Q: The target is the chloroplast ATP synthase epsilon chain from spinach: MTLNLCVLTPNRSIWNSEVKEIILSTNSGQIGVLPNHAPTATAVDIGILRIRLNDQWLTLALMGGFARIGNNEITILVNDAERGSDIDPQEAQQTLEIAEANLRKAEGKRQKIEANLALRRARTRVEASNTISS

The starting antibody Fv, numbered sequentially along its heavy (HC) and light (LC) chains, is: VH: QVQLVQSGAEVKKPGSSVKVSCKASGGTYNDLDIHWVRQAPGQGLEYLGYILSFFGNTNYNEKFKGRVTITADKSTSTAYMELSSLRSEDTAVYYCARGPLNPNPGAIQYWGQGTMVTVSS VL: DVVMTQSPLSLPVTLGQPASISCRSSQSLLLEPGVNLLYWFQQRPGQSPRRLIYKASNRDSGVPDRFSGSGSGTDFTLKISRVEAEDVGVYYCMQGLEVPFTFGQGTKLEIK

Folding the sequences together gives this model.
């Protein structure tokens, strides 16, 4: 049995094929989705989506959004997404270092909130770029 | 069976607005994932935008951003496209279209019958 | 925007003969191995468009097997093995990868 997975940003498709399983990061933790999963809707946190194809796992970096699950179909609409394999690890690490520095320099509530979001995104991109199955 | 039934033809003056309805029936989802496409007389197909009603998300072709508004009413299974500040070049047949239960918004499959909108002074 | 280019734009064909329509995209439409977000539509005179082929090579239900789609990446082809009188109309390719979804210019198929 398989799941039909569709990952979208508002203006483009990122993933559109059958998968065996996913592991999705939500604001309450990770959830695993297998075929015949009960219908659900959930917020998707800034984090990793793991996708199982037969014996292989792939990763996507997701920048937050929502998921609709039901009838062996999964639709994930996110603000932004990148395949782990498309992320340059050196660029991702440099962006992480910049985000860390910006958080240390941030003054006031607004700057700190923005810097923390940038840090979370940068960490997620680094994690996805290190594309380690399992 | 999936069916899309559109509102009737309209004749409008330049500078006015038009609102075309698209009532969906059939299928197993209550969600309205509807695309809008137009065709000027003797011309090809031009995409306007979509609504994914479950997500509350719309996206518009930049060419029409600011003039087009797409909405949906889930209680009546009806989507609407409103085009404002009409010009003579907006004269076209306007179609709504829906994908299968497949959530891919680019998988347009079922088309309404079309609504002719004529803009003339 | 992804530009879709069809050729030929006019295609006169003798009944019973094959027909072939080319579609090229300005960007690769390959999303995963074997998954190209390219679609073919037929519009008969006076009718709404009808989808023939989805994801480059998959025939919709009720579409005759004389229609076939092929191609990957940026180059795609729709073939009709034996043209019938009911095949008269305009054929469009469309990319479904990113908004705005864009169509080729159309290929008008006529019987000689």
């Amino acid at each position: 049995m398989t799941l039909n997975l569709c990952v979208l940003t508002p203006n483009r498709s990122i993933w559109n094929s059958e998968v065996k399983e996913i592991i999705l990061s939500t604001n309450s933790g990770q959830i695993g989705v297998l075929p015949n999963h009960a219908p659900t809707a959930t917020a998707v946190d800034i984090g990793i989506l793991r996708i199982r194809l037969n014996d292989q796992w792939l990763t996507l970096a997701l920048m937050g959004g929502f998921a609709r699950i039901g009838n062996n179909e999964i639709t994930i609409l996110v603000n932004d997404a990148e395949r782990g394999s498309d992320i340059d690890p050196q660029e991702a690490q440099q962006t992480l270092e910049i985000a860390e520095a910006n958080l240390r320099k941030a003054e006031g509530k607004r700057q700190k909130i923005e810097a923390n979001l940038a840090l979370r995104r940068a960490r997620t991109r680094v994690e996805a770029s290190n594309t380690i199955s399992s | 069976q999936v069916q899309l039934v559109q509102s009737g033809a309209e004749v409008k003056k330049p500078g006015s607005s038009v609102k075309v309805s698209c009532k969906a029936s059939g299928g197993t989802y209550n969600d309205l994932d509807i695309h809008w496409v137009r065709q000027a007389p003797g011309q090809g197909l031009e995409y306007l935008g979509y609504i994914l009603s479950f997500f509350g998300n719309t996206n518009y072709n930049e060419k029409f951003k600011g003039r087009v508004t797409i909405t949906a009413d889930k209680s009546t299974s009806t989507a609407y496209m409103e085009l404002s500040s009409l010009r003579s070049e907006d004269t076209a047949v306007y179609y709504c279209a829906r994908g299968p239960l497949n959530p891919n918004p680019g998988a347009i499959q079922y088309w309404g019958q079309g609504t002719m909108v004529t803009v003339s002074s | 925007d992804v530009v879709m280019t069809q050729s030929p734009l006019s295609l006169p064909v003798t009944l019973g003969q094959p027909a072939s329509i080319s579609c090229r995209s300005s960007q690769s439409l390959l999303l995963e191995p074997g998954v190209n977000l390219l679609y073919w539509f037929q519009q008969r005179p006076g009718q709404s468009p009808r989808r023939l082929i989805y994801k480059a090579s998959n025939r919709d239900s009720g579409v005759p097997d004389r229609f076939s789609g092929s191609g990957s990446g940026t180059d795609f082809t729709l073939k009709i093995s034996r043209v019938e009188a009911e095949d008269v109309g305009v054929y469009y390719c469309m990319q479904g990868l990113e908004v705005p979804f864009t169509f080729g210019q159309g290929t008008k198929l006529e019987i000689k």

A: All structures and binding effects here are predictions, not measurements.

Q: What comes of HC Y29F, N102G and P103V with LC E32S?

A: This design is predicted to bind about as well as the start, which remains the running best. LC S32 still lies against target W15 but loses the glutamate's salt bridge to target R83, and HC V103 leaves target T75. Gains elsewhere, including a hydrogen bond from HC N104 to target S13, may compensate.

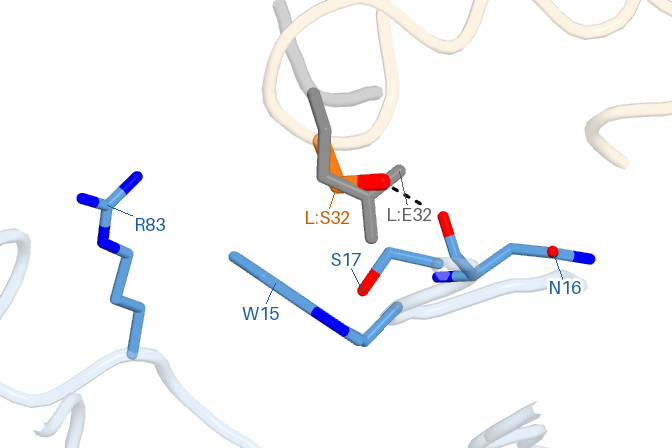
LC E32S beside target W15, N16, S17 and R83, with the old side chain gray, the new one orange and target residues blue. Only one of the repeated predictions is pictured each time, with dashes for its possible hydrogen bonds; the text follows the consensus of the predictions, so the two can differ.

Q: How about HC N57W and N59W with LC L31I and L37S?

A: Together they are predicted to impair binding. HC W57 adds contact with target P10, but HC W59 forfeits the hydrogen bond to that residue's backbone. LC I31 no longer rests on target I14 and N16, and LC S37 loses the leucine's faint contacts. No single change can be blamed.

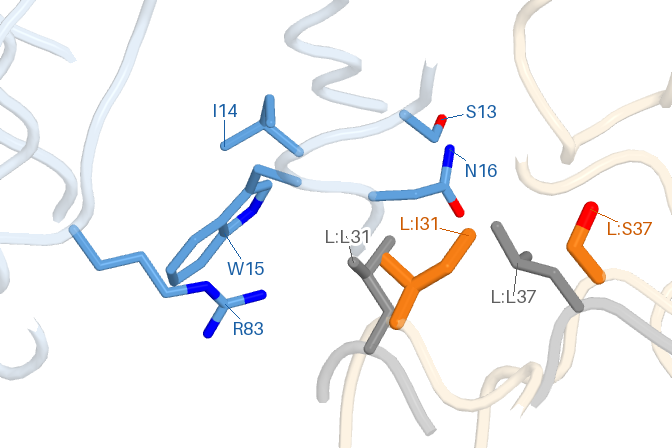
LC L31I and L37S with target S13 through N16 and R83.

Q: And HC Y29D and P103T with LC E32L and E98I?

A: Predicted binding is about unchanged. The LC glutamates give up salt bridges to target R83 and R12, although LC L32 lies against target W15 and R83. HC T103 meets target E73 instead of T75. Those bridges seem dispensable in this combination.

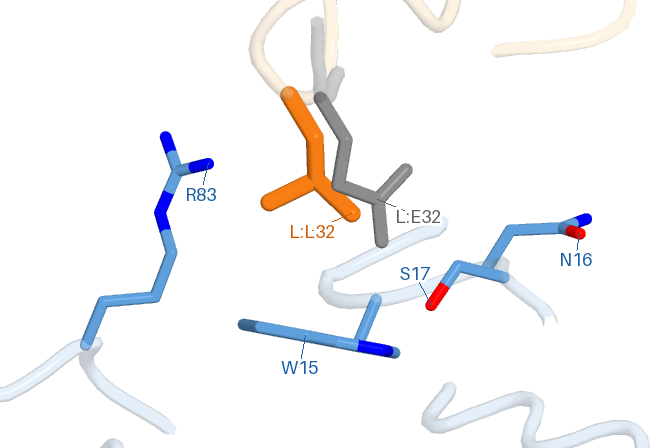
LC E32L near target W15, N16, S17 and R83.

Q: What does HC P103V do alone?

A: That design is predicted to bind far worse. Valine contacts target T75 as proline does, while HC F55 loses contact with target R68. That hardly explains so large a drop.

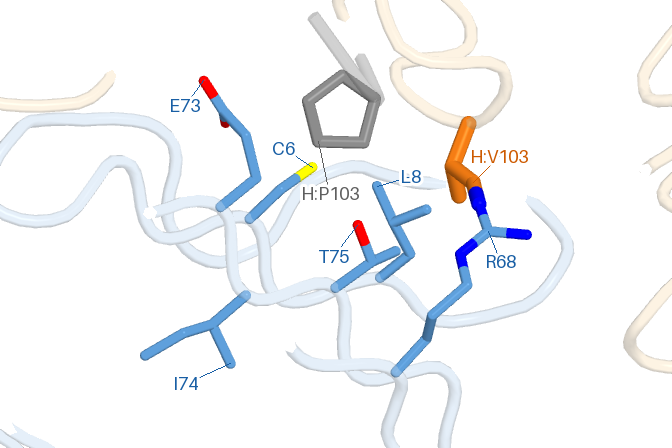
HC P103V among target C6, L8, R68, E73 and T75.

Q: What about HC F54Y with HC L101K?

A: The pair is predicted to diminish binding greatly. In the running best, the HC F54 ring sits against target A41 and R68, while HC L101 has no lasting contact. The changed antibody cannot be placed reliably on the target, so contacts cannot identify the cause.

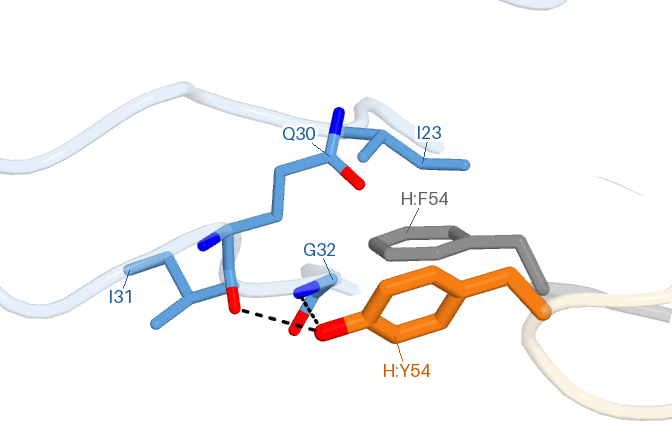
HC F54Y near target I23, Q30, I31 and G32, with the old binder laid onto the new pose.

Q: What if HC P103V comes with LC E32D?

A: This is predicted to impair binding, though with some doubt. The shorter LC D32 keeps the salt bridge to target R83 but leaves target W15, and it hydrogen-bonds to the target's N16 backbone instead of S17. HC V103 now reaches target R68, which HC F55 again leaves.

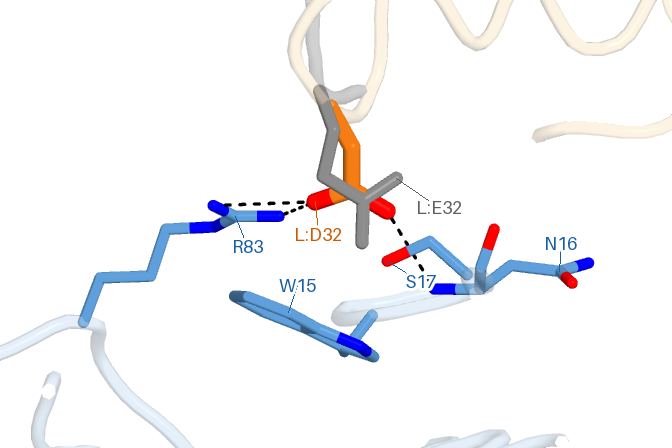
LC E32D beside target W15, N16, S17 and R83.

Q: How do HC F55M and N102R fare?

A: The design is predicted to bind much worse. HC F55 originally covers target F66, R68, T75 and L77, whereas HC N102 only grazes target E73. Flexible methionine may fill that patch less well than a flat ring, but the new pose is uncertain and the arginine could also be responsible.

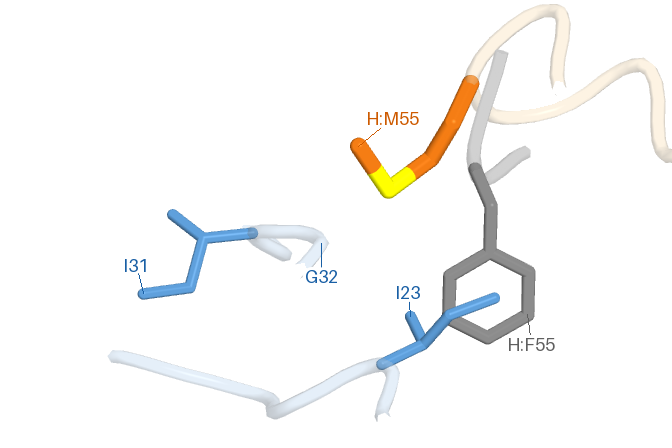
HC F55M near target I23, I31 and G32, with the old binder superimposed on the new pose.

Q: And HC P103V with LC L37A?

A: They are predicted to impair binding severely. Beforehand, HC P103 rests on target T75 and LC L37 brushes target S13 and N16. No dependable pose emerges afterward. Since the valine alone brings a large predicted loss, the alanine's part is unknown.

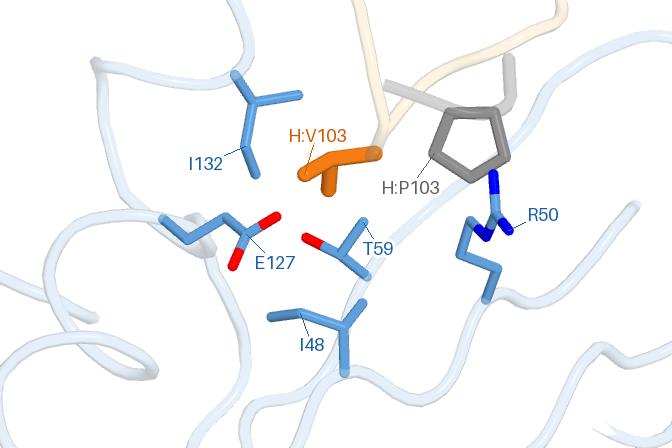
HC P103V near target I48, R50, T59, E127 and I132, with the old binder overlaid on the new pose.

Q: What follows from HC Y29F and N102T with LC E32G and G34N?

A: Binding is predicted to stay roughly level. Glycine gives up LC E32's bonds to target S17 and R83, and HC D33 loses its salt bridge to target R68. Possibly offsetting this, HC F29 settles against target R68 and LC P33 against target W15 and L53.

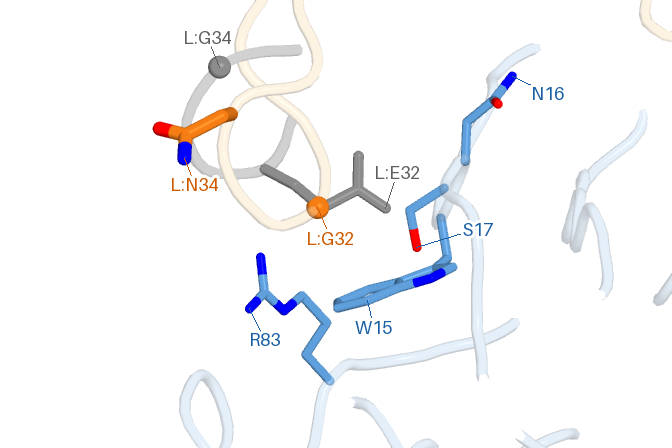
LC E32G and G34N with target W15, N16, S17 and R83.

Q: Suppose HC Y29F is paired with HC N104Y?

A: That antibody is predicted to bind far worse. Originally, HC Y29 skims target N71, and HC N104 skims target C6 and N16. A bulky tyrosine might not fit at HC 104, but without a trustworthy pose this is conjecture.

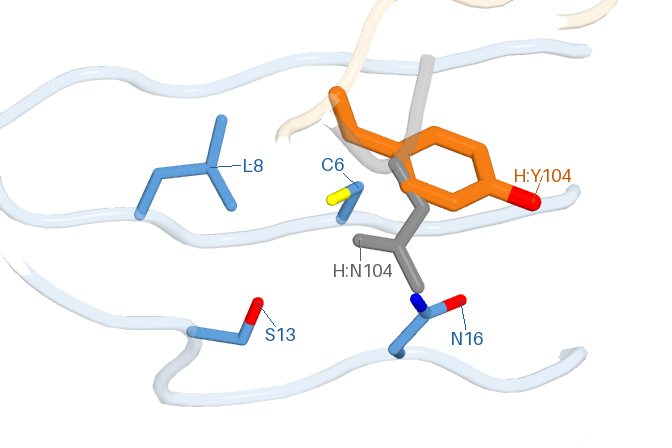
HC N104Y near target C6, L8, S13 and N16.

Q: What about HC N57L, L101R and P103G with LC V35T?

A: These are predicted to improve binding, and all four carry forward as the running best. HC L57 spans target P10 and L77, a nonpolar patch where asparagine meets only L77. HC R101 forms a salt bridge with target E73, where leucine has no stable contact. HC G103 and LC T35 touch the target only lightly. The added packing and charge pairing plausibly help, but this design cannot separate them.

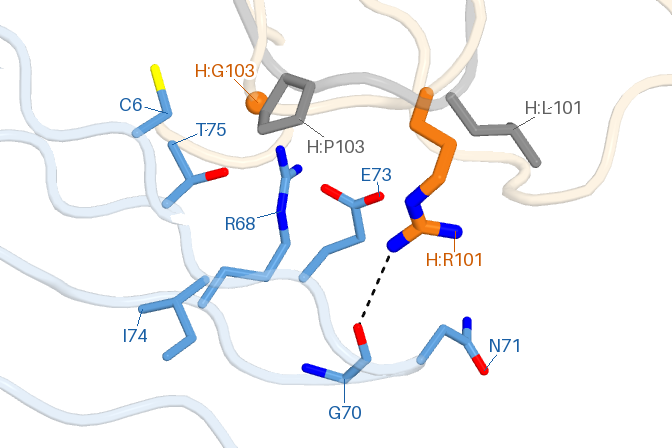
HC P103G and L101R with target C6, R68, E73 and T75.

Q: On that background, what do HC N104T and LC L31M, K55T and L97D do?

A: They are predicted to diminish binding sharply. LC T55 loses the lysine's hydrogen bonds to target N16. LC D97 gains a salt bridge to target R12 but drops the backbone pairing with target S13, and LC M31 loses a backbone bond to target R83. HC D31 and D33 also lose their bridges to target R68, so the losses apparently outweigh the gains.

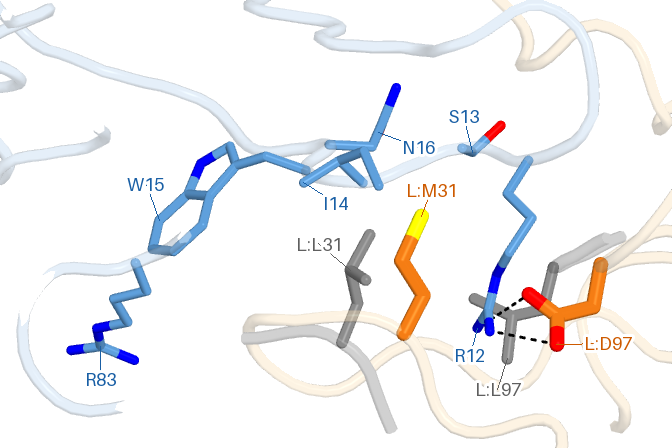
LC L31M and L97D along target R12 through N16 and R83.

Q: And LC F101L by itself?

A: It is predicted to boost binding slightly and joins the running best. Neither side chain makes lasting contact with the target, so any benefit is presumably indirect. Elsewhere, HC Y29 gains a hydrogen bond to target N71.

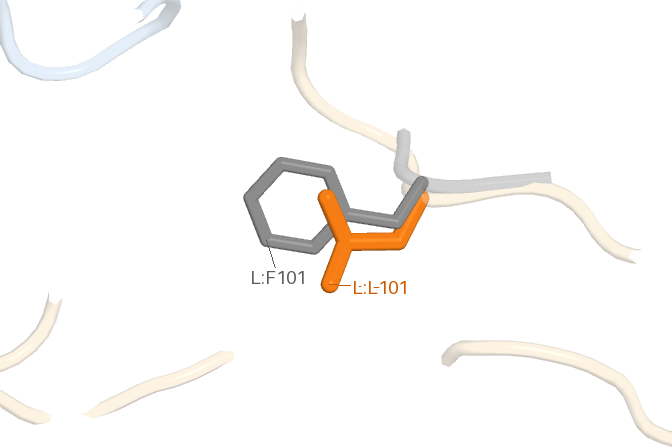
LC F101L, with no target residue close enough to be drawn.

Q: What happens with HC L57N, restoring the original residue?

A: The design is predicted to bind worse, so leucine stays. Asparagine keeps contact with target L77 but loses P10, and HC F54 comes away from target F66. This isolates HC 57 and suggests that nonpolar leucine suits the patch better than a polar amide.

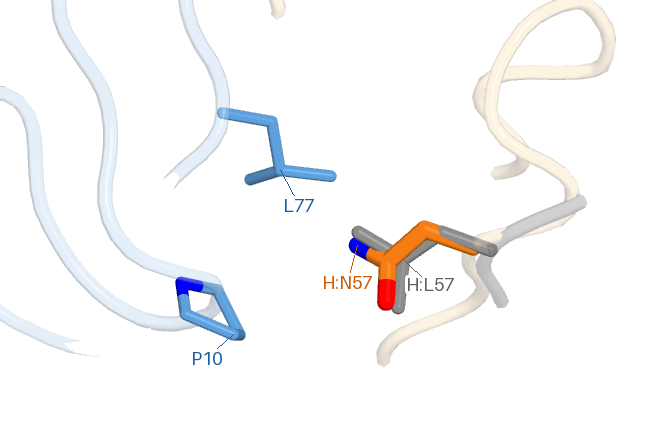
HC L57N beside target P10 and L77.

Q: How about HC P105R and A107D?

A: The pair is predicted to improve binding, and both enter the running best. Where proline only grazes target L8 and S13, the long HC R105 lies along target L8 and R12 and hydrogen-bonds to the backbone of target T9, P10 and R12. HC D107 adds a hydrogen bond to target N16 that alanine lacks. Together these seem to outweigh losing HC D33's salt bridge to target R68.

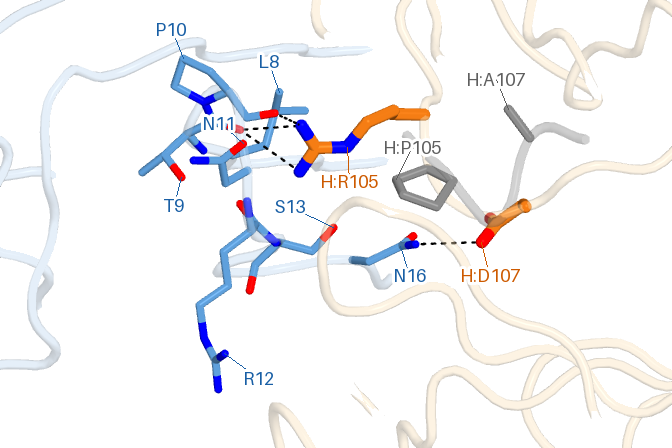
HC P105R and A107D with target L8 through S13 and N16.

Q: What does LC E32M do?

A: It is predicted to impair binding. Methionine lies against target W15, N16 and S17 but loses glutamate's hydrogen bonds to the latter two and its salt bridge to target R83. HC D107's bond to target N16 goes too. That polar network appears useful here, although earlier combinations replace the glutamate with little net effect.

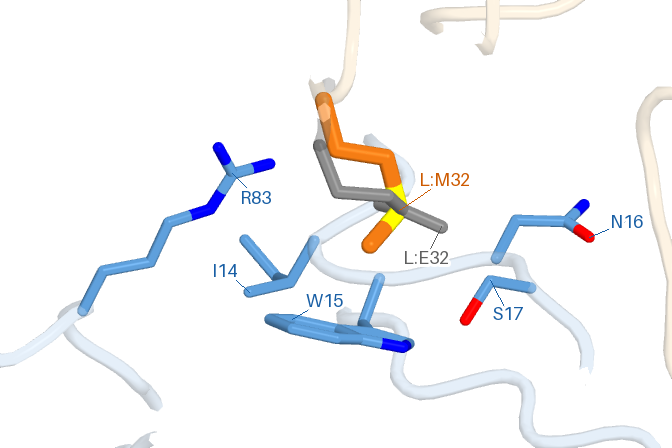
LC E32M near target I14 through S17 and R83.

Q: And LC L97E?

A: This design is predicted to bind about equally well, so the running best keeps leucine. Glutamate loses the packing against target R12 but retains the backbone hydrogen bond with target S13, which may matter more than the side chain.

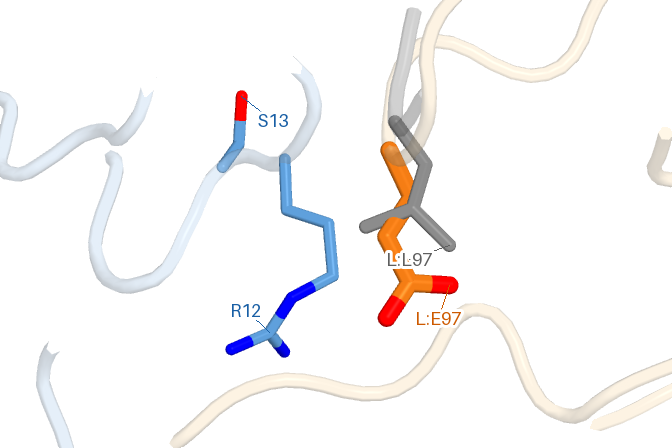
LC L97E beside target R12 and S13.

Q: Which design is best overall?

A: The one carrying HC N57L, L101R, P103G, P105R and A107D with LC V35T and F101L. It is predicted to bind far better than the start, with a confidently modelled interface. Its sequence is: VH: QVQLVQSGAEVKKPGSSVKVSCKASGGTYNDLDIHWVRQAPGQGLEYLGYILSFFGLTNYNEKFKGRVTITADKSTSTAYMELSSLRSEDTAVYYCARGPRNGNRGDIQYWGQGTMVTVSS VL: DVVMTQSPLSLPVTLGQPASISCRSSQSLLLEPGTNLLYWFQQRPGQSPRRLIYKASNRDSGVPDRFSGSGSGTDFTLKISRVEAEDVGVYYCMQGLEVPLTFGQGTKLEIK

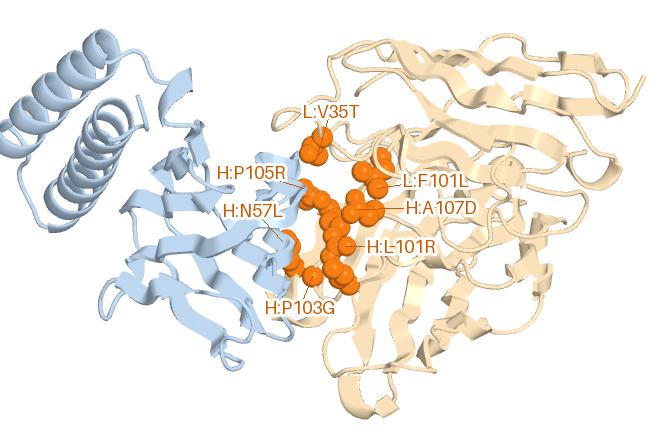
The final complex, with the target pale blue, the binder pale orange and side chains that differ from the start as orange spheres.

Q: What does this target want from a binder?

A: The predictions favor nonpolar cover for the target patch around F66, L77 and P10, supplied by aromatic HC F54 and F55 and by HC L57. Nearby, acidic HC D31 pairs with target R68, and HC R101 lies against target N4 and E73.

They also favor hydrogen bonds along target T9 through S17. The side chains of HC Y50, N59 and R105 and the backbone of LC L97 and V99 engage the target's backbone, while HC D107 and LC K55 bond to target N16. LC L31 covers target S13 through W15, and LC E32 links target S17 and R83.

As single changes, HC P103V, HC L57N and LC E32M are predicted to diminish binding and are best avoided. Combinations that replace HC F54 or F55, or remove the hydrogen bonds of HC N59 or LC K55, also fare poorly, though no one change in them can take the blame.